# Side-chain choices in a minibinder against the Glu S. griseus protease inhibitor

The target is the Glu S. griseus protease inhibitor, from a flowering plant: MASECKGKSSWPELVGVEGTVAVATIERENPLVDANTVLKGSIVTADFRCDRVRVWVTKHGIVYQAPRIG

The starting design is a 92-residue minibinder: SLRRMIKAFIKKAKRIISGYVKNGEYDKAKKAVIEAIRELVKFLLLVDEYENDEEGINLIIELLKFMQAQLKDNSQFEELLKKIQKLIDALN

Predicted starting complex, target first:
């Protein structure tokens, strides 16, 4: 319960949204997370965090997969 | 070919969206635009794989601008229009 992530945890509706708009939307809808864009193909850590949303974007900065806590 | 697939999709999307707008079916028009954007993202991923496919990018922009024109001057689409403009700016 205390270890469970709080608030909205997935944003499938943001696929196709520009990454900076998506980040702003995510942080507004769940103030407990930090959202950041991540360029397609970047190497990232395999850990899990309840306070992080990786916003995967194309080279044009467009969200191509549903952002989620992790 | 990818360009042929994109062109066929654009033709279909334009017909569907303009039809809904002409009939005043604004909820359906909004849903069709959102789905068209999702399909355009799939095409964008493919265009990006073939590096520097400017024609593929220009086709995507063509549909985005068409959808913008269909929805302009209607306050219920104000948020969606802003999102579409951001996409166009990102692709230019």
């Amino acid at each position: 319960m205390a270890s469970e992530c709080k608030g909205k945890s997935s944003w499938p509706e943001l696929v196709g949204v520009e990454g900076t708009v998506a980040v702003a939307t995510i942080e507004r809808e769940n103030p407990l997370v930090d959202a950041n864009t991540v360029l397609k193909g970047s190497i990232v850590t395999a850990d899990f965090r309840c306070d992080r949303v990786r916003v995967w974007v194309t080279k044009h900065g467009i969200v191509y997969q549903a952002p989620r806590i992790g | 070919s990818l360009r042929r697939m994109i062109k066929a999709f654009i033709k279909k999307a334009k017909r569907i969206i303009s039809g809904y707008v002409k009939n005043g079916e604004y909820d359906k028009a909004k849903k069709a635009v959102i789905e068209a954007i999702r399909e355009l993202v799939k095409f964008l991923l493919l265009v990006d794989e073939y590096e520097n496919d400017e024609e593929g990018i220009n086709l995507i922009i063509e549909l985005l601008k068409f959808m913008q024109a269909q929805l302009k001057d209607n306050s219920q689409f104000e948020e969606l229009l802003k999102k579409i403009q951001k996409l166009i700016d990102a692709l230019n």

The site is mostly loops, including the target's Thr58 to Tyr64 stretch, Lys40 and the region around Gly16. The binder meets it with helices 2 and 4. All structures and binding outcomes here are computed predictions, with nothing measured in an assay. Each step mutates the working design, meaning the best so far, and is compared with it.

## Helix 2 and its surroundings

Step 1 puts valine in place of Leu45, which rests against the target's Lys40 and Tyr64. What this produces is essentially unaltered predicted binding, so leucine stays. Valine reaches both of the same residues, suggesting that a smaller hydrophobic side chain can do this job.

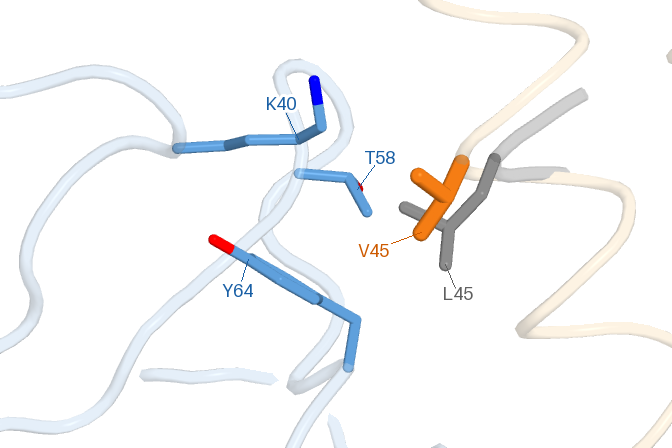
Valine in place of Leu45 near target Lys40, Thr58 and Tyr64, with the old side chain gray, the new one orange and target residues blue. Throughout, dashed lines are the polar contacts of just the one model drawn; the discussion ignores those that don't recur across predictions.

Step 2 combines alanine in place of Ile37, which touches target Gly16, with methionine in place of Leu45, beside target Lys40 and Tyr64. The variant's modelled grip loosens, and it is set aside. It has no reliable placement on the target, and neither mutation can be blamed separately.

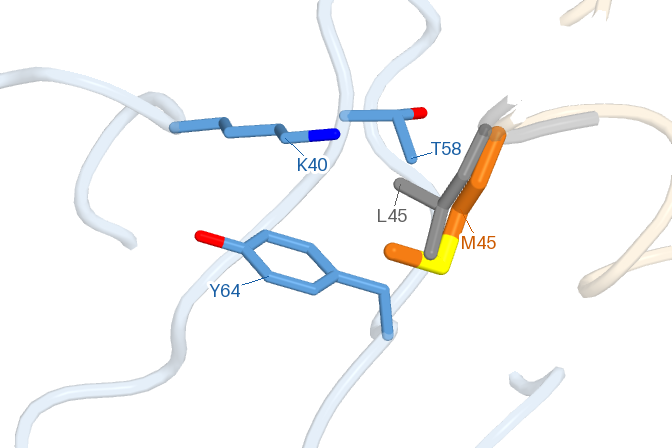
Methionine in place of Leu45, with target Lys40, Thr58 and Tyr64.

Step 3 tries glutamate in place of Asp48, which lies against target Lys59. Predicted affinity, set against the working design, comes out ahead, and Glu48 is carried forward. It nestles against target Thr58, Lys59 and His60, hydrogen bonding to Thr58 and His60 and to the backbone of Lys59 and His60. The charge is the same, so the likely gain is reach: an extra methylene brings the carboxylate to the loop's hydrogen bond donors. Binder Leu45 also picks up target Thr58, and binder Ile57 meets target His60.

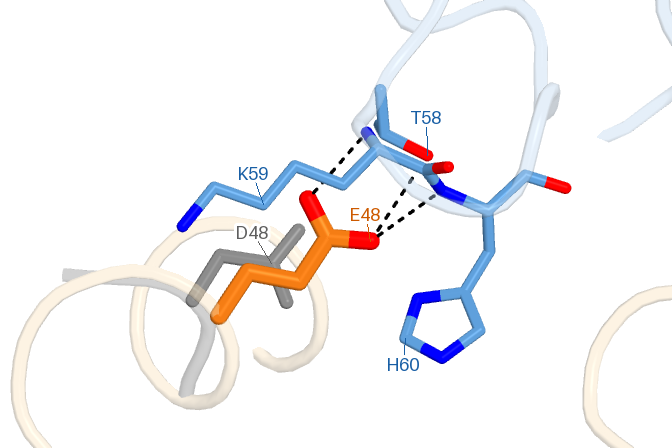
Glutamate in place of Asp48, with target Thr58, Lys59 and His60.

## Around the target's His60 and Gly16

Step 4 puts alanine in place of Ile57, the helix 3 residue touching target His60. The result is far weaker predicted binding, so isoleucine stays. No dependable complex emerges, but a methyl group is probably too small to support His60 or the binder's own helix packing.

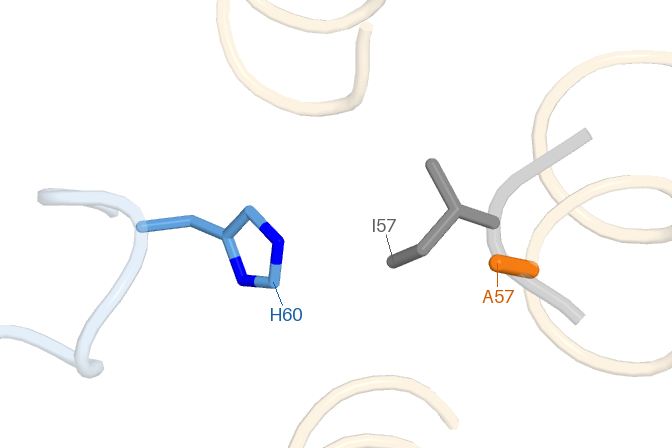
Alanine in place of Ile57, with target His60.

Step 5 pairs leucine in place of Ile37, now only grazing target Gly16, with serine in place of Leu91, which contacts target His60. The computed grip loosens greatly, and both are dropped. The binder's position is uncertain. Losing a hydrophobic contact at 91 could matter, as could the altered branching at 37.

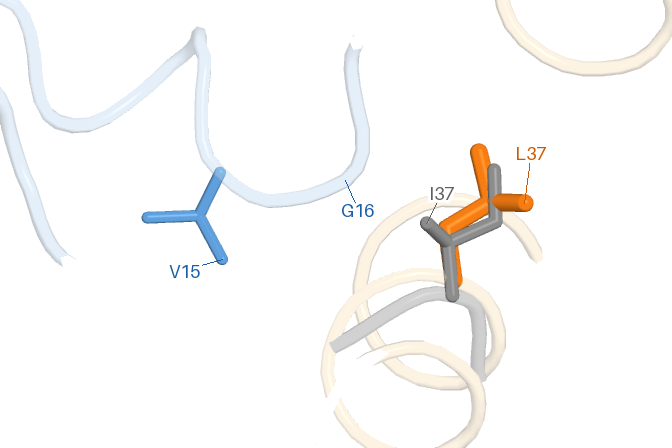
Leucine in place of Ile37, laid onto the earlier design's pose, with target Val15 and Gly16.

Step 6 tries phenylalanine in place of Leu87, which in the working design touches target Ile62. Predicted affinity comes out far ahead, and Phe87 joins the working design. The ring spans target Ile62 and Gly16, while binder Ala90 also meets Ile62. Glycine has no side chain to cover its backbone, so a broad ring plausibly fills space that leucine leaves open.

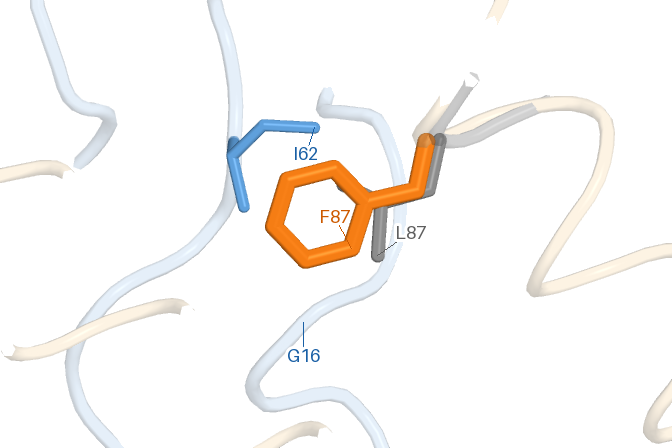
Phenylalanine in place of Leu87, with target Gly16 and Ile62.

## Helix 2 against the target's Thr58 loop

Step 7 puts aspartate back in place of Glu48, which hydrogen bonds along target Thr58, Lys59 and His60. What this produces is weaker modelled binding, so glutamate remains. Aspartate still touches Lys59 and bonds to His60, but loses Thr58 and the backbone bonds. That supports the idea that length matters here.

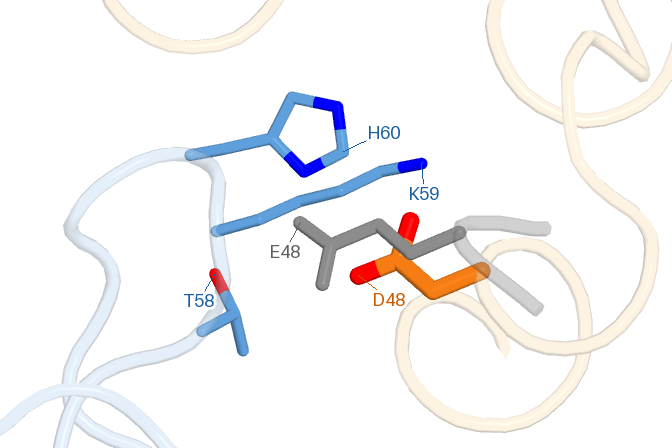
Aspartate in place of Glu48, with target Thr58, Lys59 and His60.

Step 8 tries leucine in place of Glu48, within that same polar network. The predicted grip loosens sharply, and the mutation is discarded. There is no trustworthy arrangement to inspect, but leucine's side chain cannot hydrogen bond, which suggests that bulk alone does not satisfy this loop.

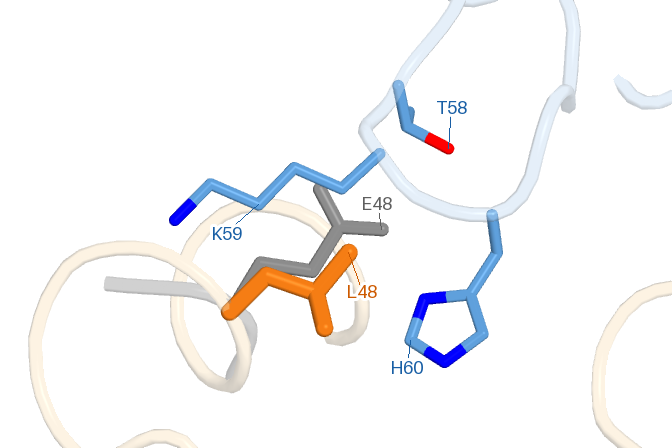
Leucine in place of Glu48, laid onto the earlier design's pose, with target Thr58, Lys59 and His60.

Step 9 puts alanine in place of Leu44, which sits against target Thr58, His60 and Ile62. Computed affinity comes out far behind the working design, which keeps leucine. The variant cannot be placed with confidence. Trimming this side chain probably leaves a hollow in the interface.

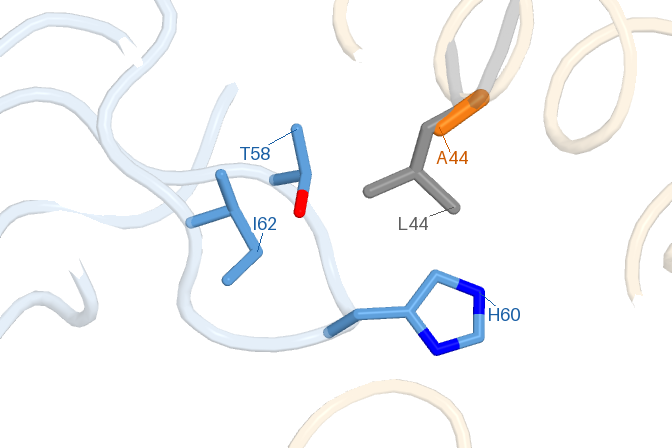
Alanine in place of Leu44, with target Thr58, His60 and Ile62.

Step 10 offers those same target residues asparagine in place of Leu44. The prediction is far weaker binding, and leucine again stays. Asparagine hydrogen bonds to target Thr58 and His60 but gives up the packing against His60 and Ile62, and binder Phe87 loses target Gly16. Even a new salt bridge from binder Glu48 to target Lys40 does not compensate. Burying an amide means stripping away its water, and the new bonds probably cannot repay both that cost and the lost hydrophobic contact.

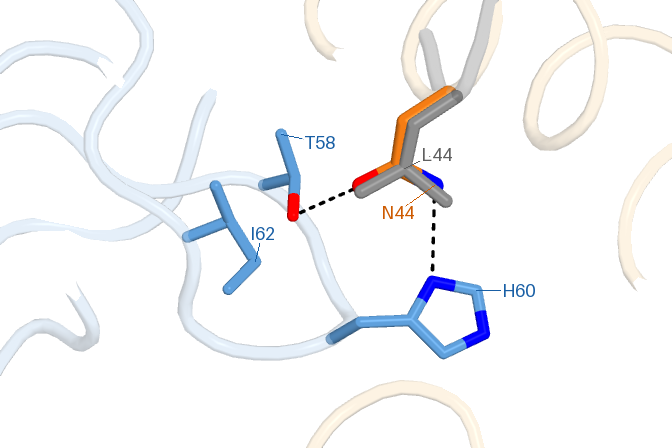
Asparagine in place of Leu44, with target Thr58, His60 and Ile62.

## Helix 4 and the loop after helix 2

Step 11 tries leucine in place of Ala90, which touches target Ile62. The modelled grip loosens, so alanine is retained. Leucine keeps Ile62 and adds target Glu18, but binder Phe87 comes off target Gly16. The larger side chain may crowd the ring out of a more useful contact.

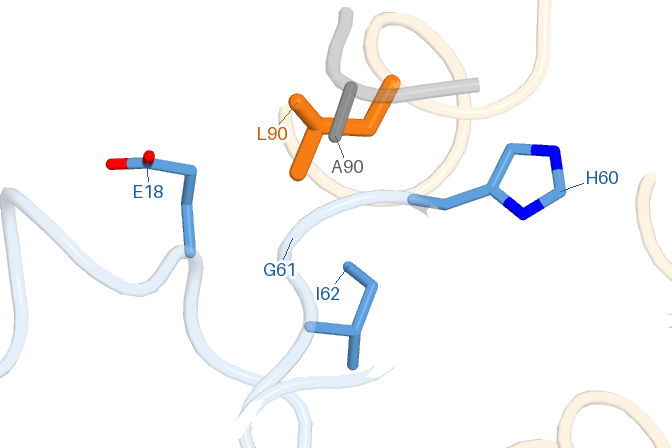
Leucine in place of Ala90, with target Glu18, His60, Gly61 and Ile62.

Step 12 puts aspartate in place of Asn52, a loop residue that just brushes target His60. Predicted affinity comes out about even, and the working design is unchanged. Aspartate makes no lasting contact with the target, so the position seems too peripheral for this charge to matter.

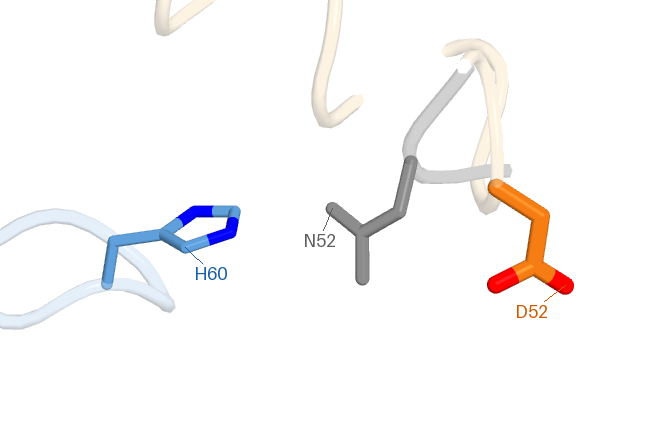
Aspartate in place of Asn52, with target His60.

Step 13 combines phenylalanine in place of Lys83 with tyrosine in place of Leu91. The lysine hydrogen bonds to the backbone of target Glu13 and Val15 and lies along Gly16 and Val17, while the leucine touches target His60. What the pair produces is far weaker predicted binding, and neither is kept. With no reliable complex, lost hydrogen bonds at 83 cannot be told apart from possible crowding at 91.

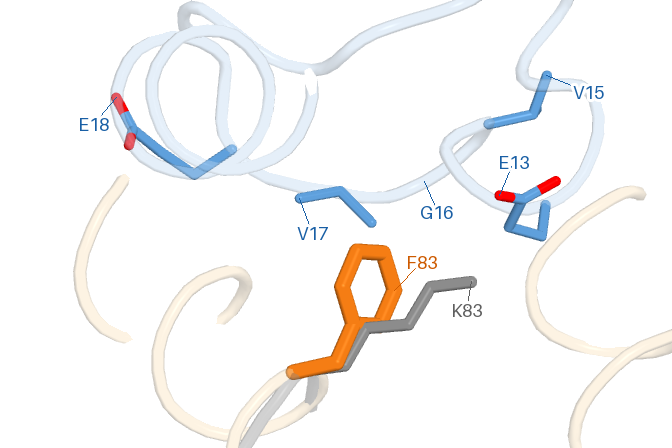
Phenylalanine in place of Lys83, laid onto the earlier design's pose, with target Glu13 and Val15 through Glu18.

## Across the face of helices 2 and 4

Step 14 puts methionine in place of Leu45, which contacts target Lys40, Thr58 and Tyr64, and leucine in place of Phe87, which covers target Gly16 and Ile62. The computed grip loosens greatly, and both are set aside. Met45 loses Thr58 and Leu87 loses Gly16. Given step 6, removing the ring could explain much of this, leaving methionine's share unknown.

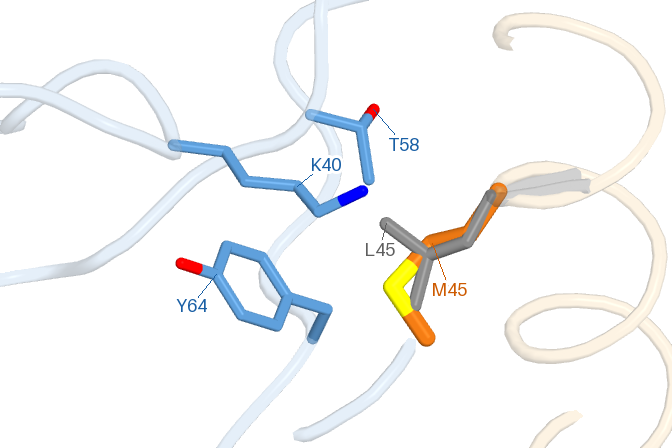
Methionine in place of Leu45, with target Lys40, Thr58 and Tyr64.

Step 15 tries arginine in place of Leu45, against the same target Lys40, Thr58 and Tyr64. Predicted affinity comes out far behind, so leucine remains. Arginine holds on to Tyr64 alone. Since valine is tolerated earlier, a likely problem is bringing a long, positively charged side chain next to the target's lysine.

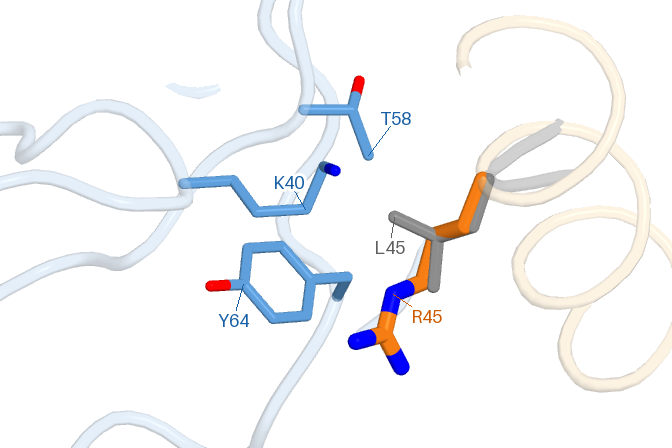
Arginine in place of Leu45, with target Lys40, Thr58 and Tyr64.

Step 16 pairs methionine in place of Leu44, which touches target Thr58, His60 and Ile62, with tyrosine in place of Glu48, which bonds to target Thr58 through His60. This yields far weaker modelled binding, and neither is carried forward. No convincing placement results. Losing the carboxylate would fit step 8, though methionine may also contribute.

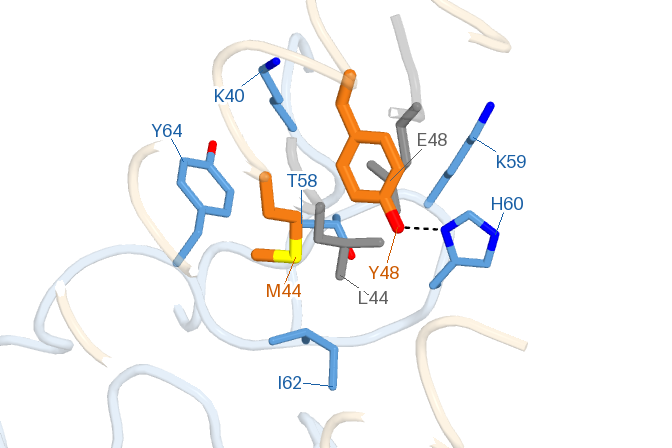
Methionine in place of Leu44 and tyrosine in place of Glu48, with target Lys40, Thr58, Lys59, His60, Ile62 and Tyr64.

Step 17 puts tyrosine in place of Lys83 and glycine in place of Lys86. The first lysine bonds to the backbone of target Glu13 and Val15 and touches Gly16 and Val17, and the second rests on target Val21. The predicted grip tightens, and both mutations are kept. Tyr83 gives up the backbone bonds and lies against target Val17 and Val21, while Gly86 only skims target Glu18. The ring may suit the two valines, with glycine making room, but neither mutation is tested alone.

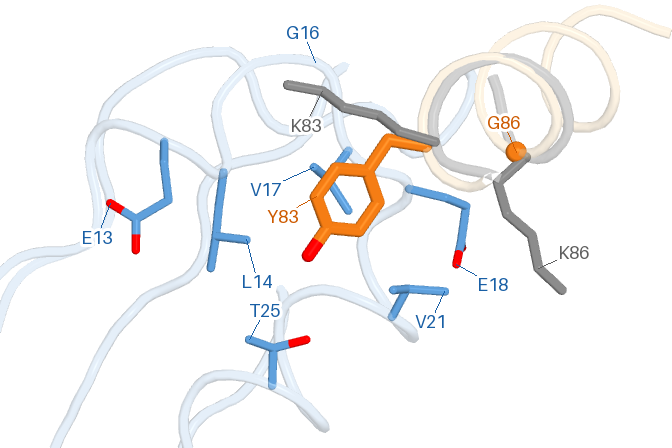
Tyrosine in place of Lys83 and glycine in place of Lys86, with target residues including Glu13, Gly16, Val17, Glu18 and Val21.

## The whole interface

The best design overall carries Glu48, Tyr83, Gly86 and Phe87, and is predicted to bind far better than the start: SLRRMIKAFIKKAKRIISGYVKNGEYDKAKKAVIEAIRELVKFLLLVEEYENDEEGINLIIELLKFMQAQLKDNSQFEELLKYIQGFIDALN

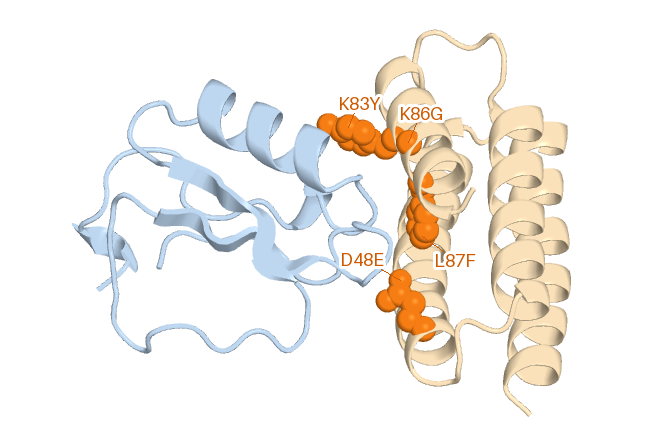
The final complex, with the target pale blue, the binder pale orange and side chains that differ from the start as orange spheres.

The predictions favor a hydrophobic binder face with a well-placed polar anchor. That anchor is glutamate at 48, long enough to hydrogen bond along the target's Thr58 to His60 loop. Around it they favor leucine at 44, isoleucine at 57, and an aliphatic residue such as leucine at 45, facing target Lys40 and Tyr64.

On helix 4 they favor phenylalanine at 87 across target Gly16 and Ile62, a small residue at 90, and Tyr83 with Gly86 as a pair near target Val17 and Val21. Binder Arg38, Val41 and Leu91 also contact the target, at Pro12, Tyr64 and His60 respectively, though their individual worth is untested.

The predictions argue against shortening or removing the binder's carboxylate at 48, trimming 44 or 57 to alanine, and placing asparagine at 44, arginine at 45 or leucine at 90. As asparagine at 44 and leucine at 90 suggest, a new contact can be a poor trade when it costs existing packing.